# Designing a minibinder against alkyl hydroperoxide reductase C

The target is alkyl hydroperoxide reductase C from *Pedobacter antarcticus*.

Target sequence: MLGQNEKAPDFSLQSSDFNPVSLSDFKGRKNVVLLFYPADWSPVCGDEIAVFSAMKSIFDKEDTILLGISVDSMFCHKAYTDAHQVKFPLLADFHPNGAVAQSYGVFDEQTGYCKRALFLVDKQGLINWSYLSPDEINPGADGVLEAIGKLNKSNS

Starting binder sequence: GILKDLVEKAKTAVNIEFKEIKFESDNKVSVIVKRKDLARFLEKFFDAILEADDKGEIDYESIIDPQRYEGDDGDEDNQPVILSLRLKLKN

Backbone model:
């Protein structure tokens, strides 16, 4: 798993709105929270996504964008987003299967799903903070919000 | 207190059933809702926090605690979810 001060690997993935999203789109402009999760429609993933989606306005205030990443296709993400009114893009690490998750060190080769992990990428494209969560535990937003607060306050 | 006012604002802004709202202290509350209602309540709660912050009524660092997963894979939409909310003010 990649850690603090490592360069965040770039990617270009199709989103739940059927548009490509690249990590480099945000370099110099926004902090990015990457939320890796095993799959749409599982209960723990649903709770995690719901918490982050409800907090979108707080992340916006901190000049930070949310991106969810799983191996599901963009069509699965679209259906999930519509059904649960998810307020941030879900990106399809579908083909090659889990290639982006693998580059971050969070792909589970035994299951073919992403592990549950959070990364905070700063505006310079460096990983500021990361966390690997056990599969059955919703990590919540406390850790990444604390990291964003420290990151944004160090610039004043 | 301020946490109670913010929770009441969110509660009146939604039309959902609360199984429990328990204020554990001046800065911590436990809320039990159906899983399907979680996002809607949280959205209104965070809207209330941001509005109060914008008006200068609070200066917050509030952090939402992770909810525990407590159920089986059965009726997930109606399954109760425990949410711990803590308001932390900057001083």
């Amino acid at each position: 798993m990649l850690g603090q001060n490592e360069k965040a690997p770039d990617f270009s993935l199709q989103s739940s709105d059927f548009n490509p999203v690249s990590l480099s789109d945000f370099k110099g402009r926004k902090n990015v929270v990457l939320l890796f999760y095993p799959a749409d429609w599982s209960p723990v993933c649903g709770d995690e996504i719901a918490v982050f989606s409800a907090m979108k306005s707080i992340f916006d205030k901190e000049d930070t964008i949310l991106l969810g990443i799983s191996v599901d296709s963009m069509f699965c993400h679209k259906a999930y987003t519509d059904a649960h009114q998810v307020k941030f893009p879900l990106l399809a690490d579908f083909h090659p299967n889990g290639a982006v998750a693998q580059s971050y060190g969070v792909f589970d080769e035994q299951t073919g799903y992403c592990k549950r992990a959070l990364f905070l990428v700063d505006k310079q494209g460096l990983i500021n903070w990361s966390y690997l969560s056990p599969d059955e535990i919703n990590p919540g937003a406390d850790g990444v919000l604390e990291a964003i607060g420290k990151l944004n306050k160090s610039n004043s | 207190g301020i946490l109670k006012d913010l929770v009441e604002k969110a509660k009146t802004a939604v039309n959902i059933e609360f199984k429990e709202i328990k204020f554990e202290s001046d800065n911590k509350v436990s809320v039990i809702v159906k899983r399907k209602d979680l996002a809607r309540f949280l959205e209104k709660f965070f809207d209330a926090i941001l509005e109060a912050d914008d008006k200068g009524e609070i200066d917050y660092e509030s952090i939402i605690d992770p909810q525990r997963y407590e159920g089986d894979d059965g009726d997930e939409d109606n399954q109760p979810v425990i949410l711990s909310l803590r308001l932390k003010l900057k001083n």

Every structure and effect described here is a computed prediction, and none comes from a measurement.

## Ile64Phe/Pro66Arg

Both replacements lie in the binder's third strand, where Ile64 touches the target's Met55 and Pro66 its Gly140. Predicted affinity is about the same, so the starting design remains the parent sequence, the one that new mutants build on. Phe64 meets target Asp142 instead, and Arg66 finds no steady partner.

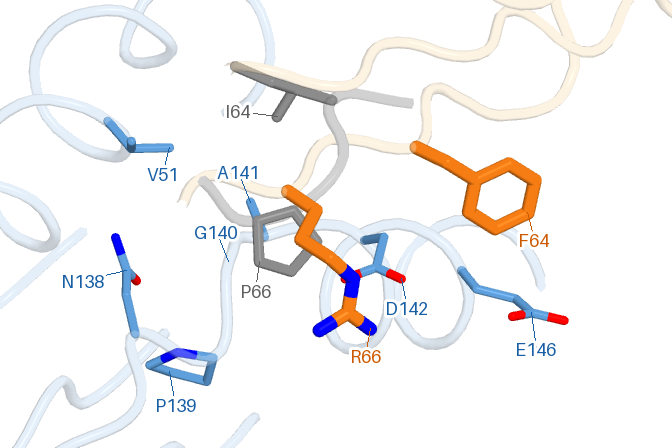
Ile64Phe/Pro66Arg, with old side chains in gray, new ones in orange and target residues, including Gly140 and Asp142, in blue. Dashes in these pictures mark polar contacts in a single prediction; the text counts only contacts that most of the models share.

## Leu50His

Leu50, in the binder's second helix, rests against the target's Ser57 and Ile58. With histidine there, the mutant scores below the parent sequence and is dropped. The model cannot place it confidently, but a polar ring is plausibly a poorer partner for hydrophobic Ile58.

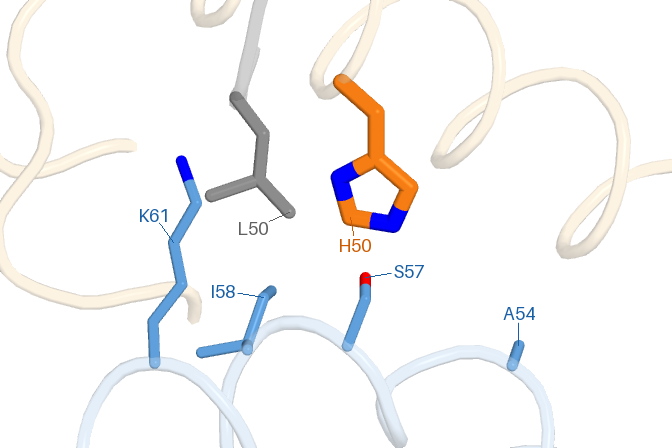
Leu50His beside target Ala54, Ser57, Ile58 and Lys61.

## Leu38Ile/Asp65Arg/Glu76Val

The binder's helix residue Leu38 grazes target Ala50, its strand residue Asp65 sits near the similarly negative target Asp142, and its loop residue Glu76 touches target Pro43. Predicted affinity is higher, and this mutant becomes the parent sequence.

Ile38 contacts target Asp47 and Ala50, Val76 stays against Pro43, and Arg65 forms a salt bridge with Asp142. Relief of charge repulsion is a likely contributor, though the three replacements cannot be credited separately.

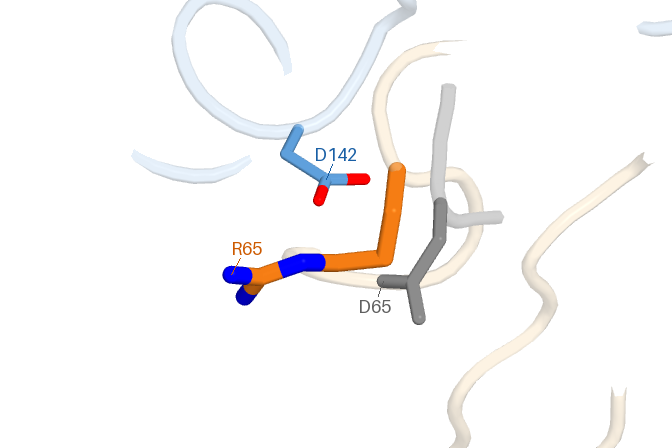
Asp65Arg beside target Asp142.

## Arg65His

Histidine replaces the binder arginine that pairs with target Asp142. The prediction hardly moves, and Arg65 stays. His65 contacts the target's Val51, Gly140 and Ala141, and hydrogen-bonds to the Ala141 backbone. These contacts may offset the lost salt bridge, or avoiding a negative charge here may be what matters.

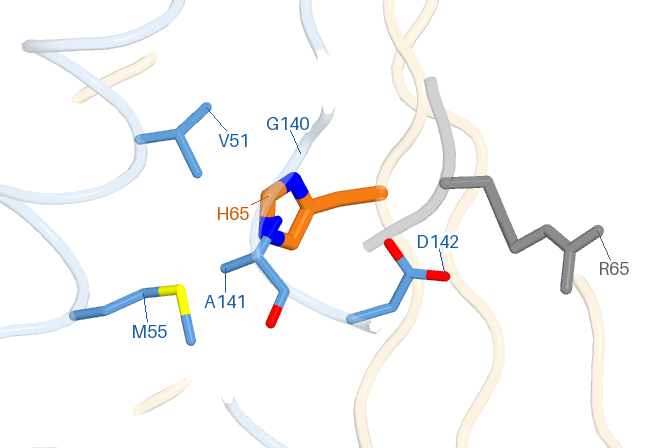
Arg65His among target Val51, Gly140, Ala141 and Asp142.

## Tyr60Ser/Tyr69Phe

Tyr60, on the binder's third strand, leans on target Ile58 and hydrogen-bonds to target Glu62, while binder loop residue Tyr69 has no lasting contact. The pair comes out behind in the prediction. Ser60 only brushes Ile58, and Phe69 remains unengaged. Losing Tyr60's ring and hydrogen bond is the likelier cause.

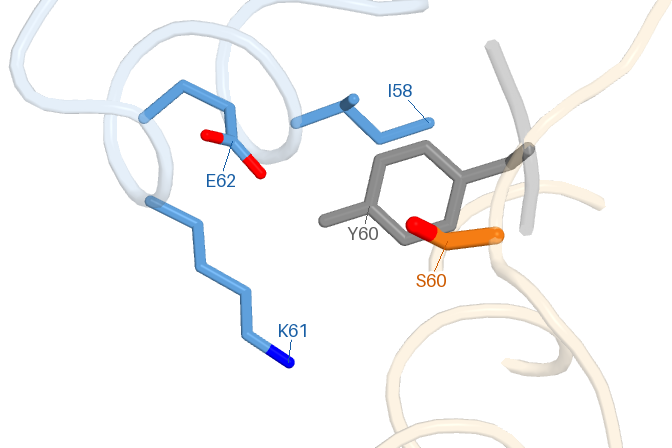
Tyr60Ser near target Ile58, Lys61 and Glu62.

## Phe46Trp/Arg65Leu/Tyr69Asp

Phe46, in the binder's second helix, covers the target's Ala54, Met55 and Ile58. Binder Arg65 pairs with target Asp142, and Tyr69 has no steady partner. This mutant scores far below the parent sequence, with no reliable binding arrangement. Tryptophan may be too bulky, leucine cannot form a salt bridge, and aspartate adds negative charge against a partly acidic site. Any of these could contribute.

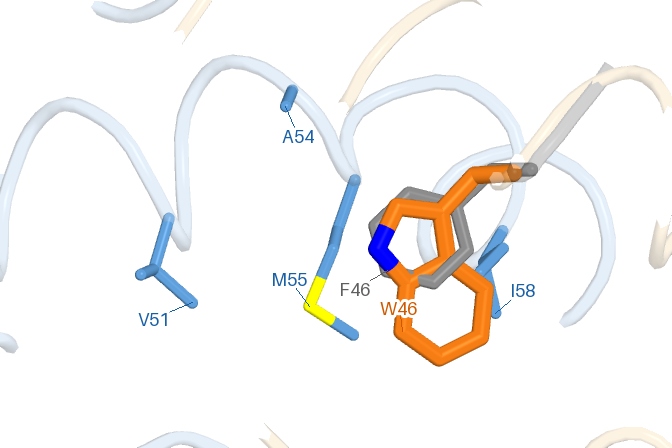
Phe46Trp with target Val51, Ala54, Met55 and Ile58.

## Ser62Phe/Arg86Lys

Neither Ser62, in the binder's third strand, nor Arg86, in its fourth, touches the target consistently. By the model, the mutant is more likely to bind, and both replacements carry forward. Phe62 reaches target Leu145, while Lys86 stays unengaged, so the new hydrophobic contact is the more plausible explanation.

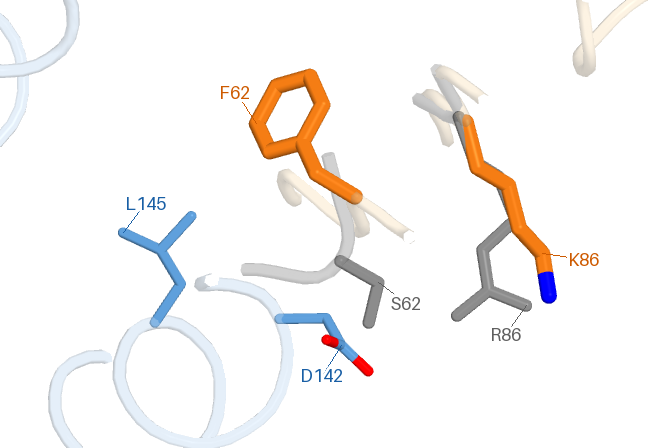
Ser62Phe/Arg86Lys with target Asp142 and Leu145, the old binder overlaid on the new pose.

## Arg35Leu/Ala39Trp/Phe62Tyr

In the binder's second helix, Arg35 touches target Pro43 and forms a salt bridge with target Asp47, while Ala39 skims target Ala50 and Ala54. Binder Phe62 sits against Leu145. Predicted affinity is far lower, and the model settles on no clear complex. The lost salt bridge, crowding by tryptophan and a hydroxyl near hydrophobic surface are all possible causes.

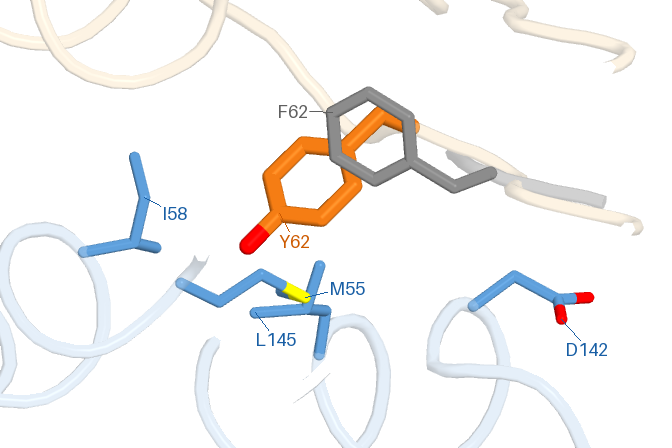
Phe62Tyr overlaid on the earlier design's pose, near target Met55, Ile58 and Leu145.

## Ala39Ser/Leu42Val/Ile63Asn

On the binder's helix, Ala39 lightly touches target Ala50 and Ala54, and Leu42 meets target Val51. On its strand, Ile63 contacts target Asp142. The mutant scores level with the parent sequence and is not kept.

Ser39 hydrogen-bonds to the Ala50 backbone, Val42 shifts to Ala54, and Asn63 stays by Asp142. Binder Phe46 and Leu50 lose some contact, so gains and losses may cancel.

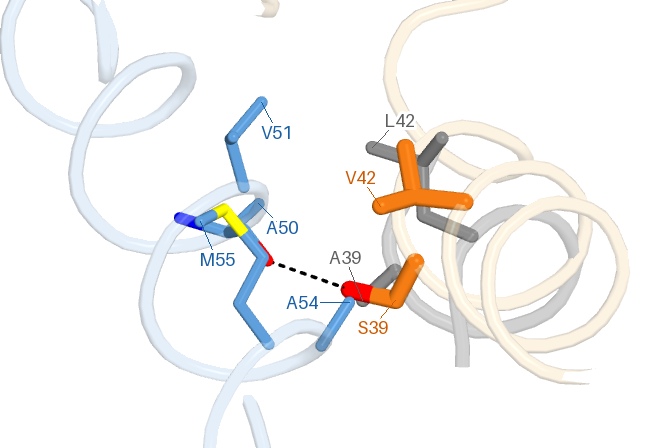
Ala39Ser/Leu42Val facing target Ala50, Val51, Ala54 and Met55.

## Leu50Ala/Glu61Gln/Ile64Met

Binder Leu50 spans the target's Ser57, Ile58 and Lys61. On the binder's strand, Glu61 has no steady partner and Ile64 touches target Val51. The prediction puts this mutant far behind.

Gln61 reaches target Asp142 and Met64 adds target Asp47, but Ala50 retains only a faint contact with Lys61, and binder Phe62 leaves Leu145. Together with Leu50His, this suggests that leucine's hydrophobic coverage matters, though the other replacements may share the blame.

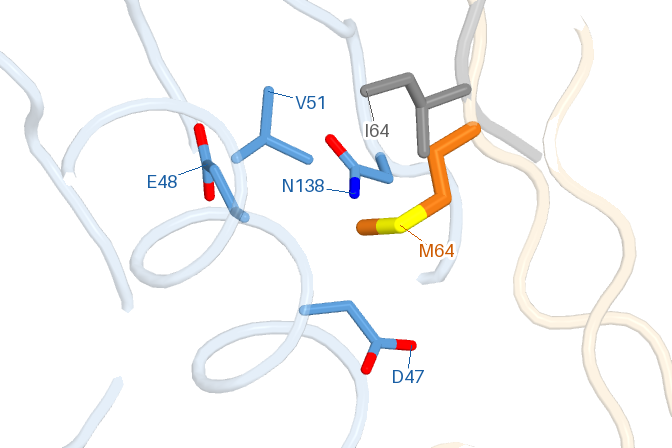
Ile64Met near target Asp47, Glu48, Val51 and Asn138.

## Asp54Asn/Phe62Met

Asp54, on the binder's second helix, just reaches target Lys61, and binder Phe62 contacts target Leu145. Predicted affinity is essentially unchanged, so the parent sequence stands. Both new residues keep those contacts, suggesting that position 62 can use a sizeable hydrophobic side chain without an aromatic ring.

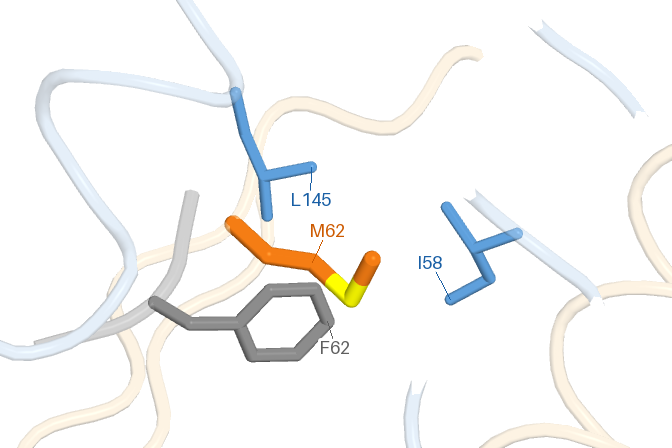
Phe62Met by target Ile58 and Leu145, the old binder overlaid on the new pose.

## Arg35Tyr/Leu42Trp/Pro66Lys

Binder Arg35 engages target Pro43 and Asp47, Leu42 touches target Val51, and Pro66 lies against target Asp47 and Asn138. By the model, this mutant is much less likely to bind, and its placement is uncertain. Like Arg35Leu/Ala39Trp/Phe62Tyr, it removes a salt bridge while adding tryptophan to the helix, so lost charge and excess bulk remain entangled.

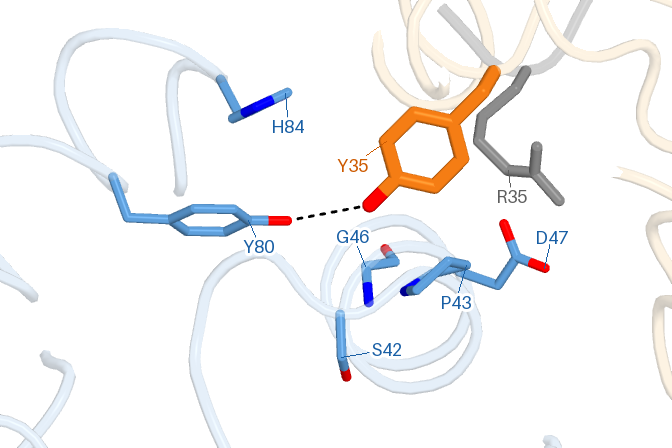
Arg35Tyr near target Pro43, Asp47, Tyr80 and His84.

## Arg68Thr

Arg68, in the binder's third strand, makes no consistent target contact. Threonine scores about the same and is not adopted. It touches target Val44 and hydrogen-bonds to target Asp47, while binder Leu50 loses target Lys61. New contacts evidently need not raise predicted affinity.

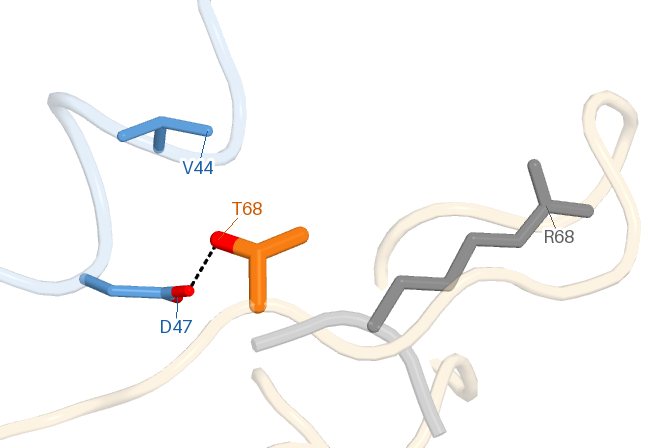
Arg68Thr with target Val44 and Asp47, the old binder overlaid on the new pose.

## Leu50Tyr/Tyr60Phe/Ile64Leu

Binder Leu50 contacts the target's Ser57, Ile58 and Lys61, Tyr60 also touches Ile58, and Ile64 meets target Val51. The result is a much lower predicted affinity.

Tyr50 loses Ser57, Phe60 disengages, and Leu64 keeps Val51 while adding target Met55. Poorer fit around Ile58 is possible, but these modest shifts do not fully explain so large a drop.

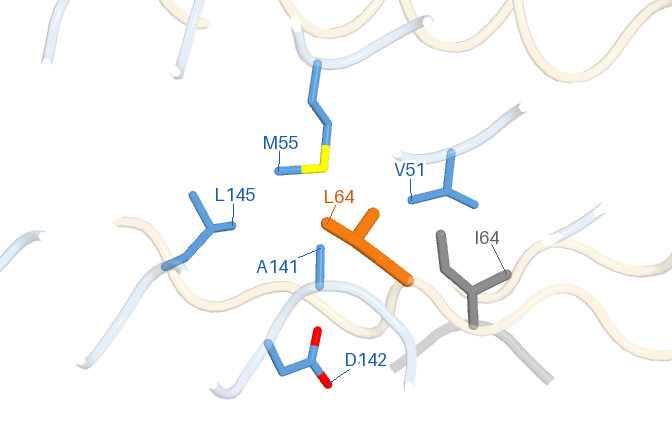
Ile64Leu among target Val51, Met55, Ala141 and Leu145.

## Ile38Phe/Leu42Phe

A helical turn apart on the binder, Ile38 touches target Asp47 and Ala50, and Leu42 touches target Val51. The double mutant scores below the parent sequence.

Phe38 contacts Asp47 and Val51, and Phe42 spreads over target Val51, Ala54 and Met55. However, binder Arg35, Leu50 and Phe62 each lose contact, suggesting that the larger rings prop the surfaces apart.

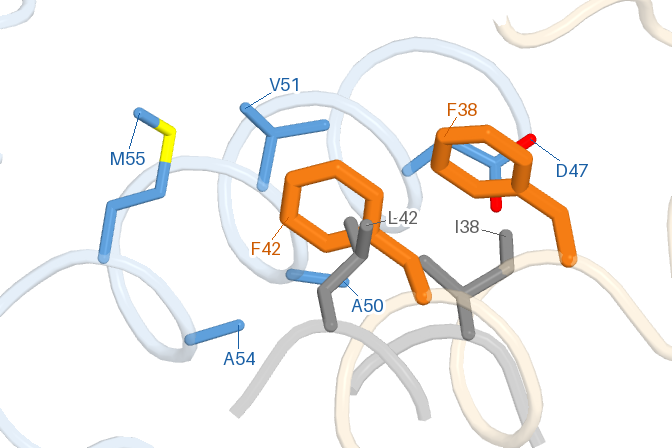
Ile38Phe/Leu42Phe facing target Asp47, Ala50, Val51, Ala54 and Met55.

## Pro66Val

Pro66, in the binder's third strand, sits against target Asp47 and Asn138. Valine comes out ahead in the prediction and is kept.

Val66 retains the Asp47 contact and gains a backbone-to-backbone hydrogen bond with target Ile137. Unlike proline, valine has a backbone NH to donate. So do arginine and lysine, which brought no gain here in mutants with other replacements, so valine's compact, strand-favoring shape may also matter.

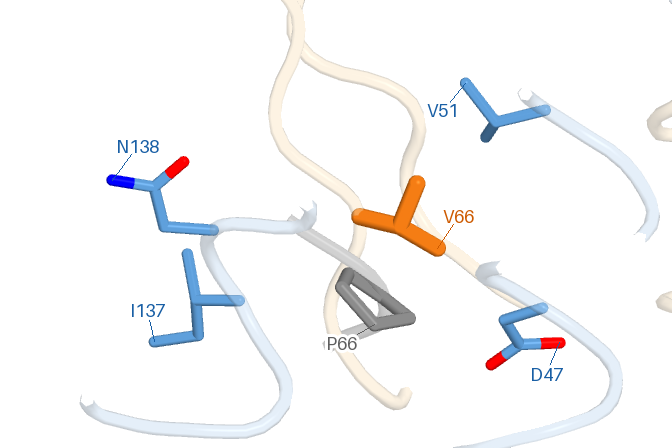
Pro66Val near target Asp47, Val51, Ile137 and Asn138.

## What the predictions favor

The best design carries Leu38Ile/Ser62Phe/Asp65Arg/Pro66Val/Glu76Val/Arg86Lys. Its predicted affinity is far higher than the starting binder's, and its interface is modelled with confidence.

Final sequence: GILKDLVEKAKTAVNIEFKEIKFESDNKVSVIVKRKDIARFLEKFFDAILEADDKGEIDYEFIIRVQRYEGDDGDVDNQPVILSLKLKLKN

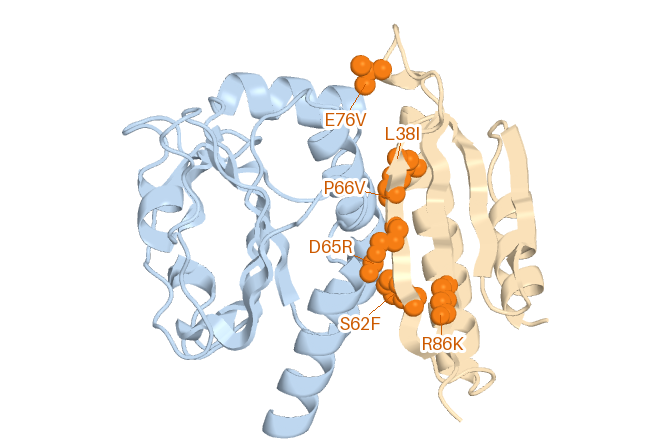
The final complex, with the target in pale blue, the binder in pale orange and side chains that differ from the start as orange spheres.

The predictions favor a helix and a strand that together cover the target's hydrophobic patch of Ala50, Val51, Ala54, Met55, Ile58 and Leu145. On the binder, that means medium aliphatic side chains at 38, 42, 50 and 64, phenylalanine at 46, a small residue at 39, and phenylalanine or methionine at 62. Valine at 66, with its backbone bond to target Ile137, is the only gain traced to a single replacement.

Around this patch, the favored design has complementary charges. Binder Arg35 and Arg65 pair with target Asp47 and Asp142, although histidine does about as well at 65. Binder Glu43 meets target Lys87, and binder Asp53 and Asp54 meet target Lys61.

The predictions argue against a negative charge at binder position 65, larger rings at 38, 39, 42 or 46, and giving up Arg35, Leu50 or Tyr60. Only the Leu50 warning has support from a single replacement, and the others are inferred from combined mutants.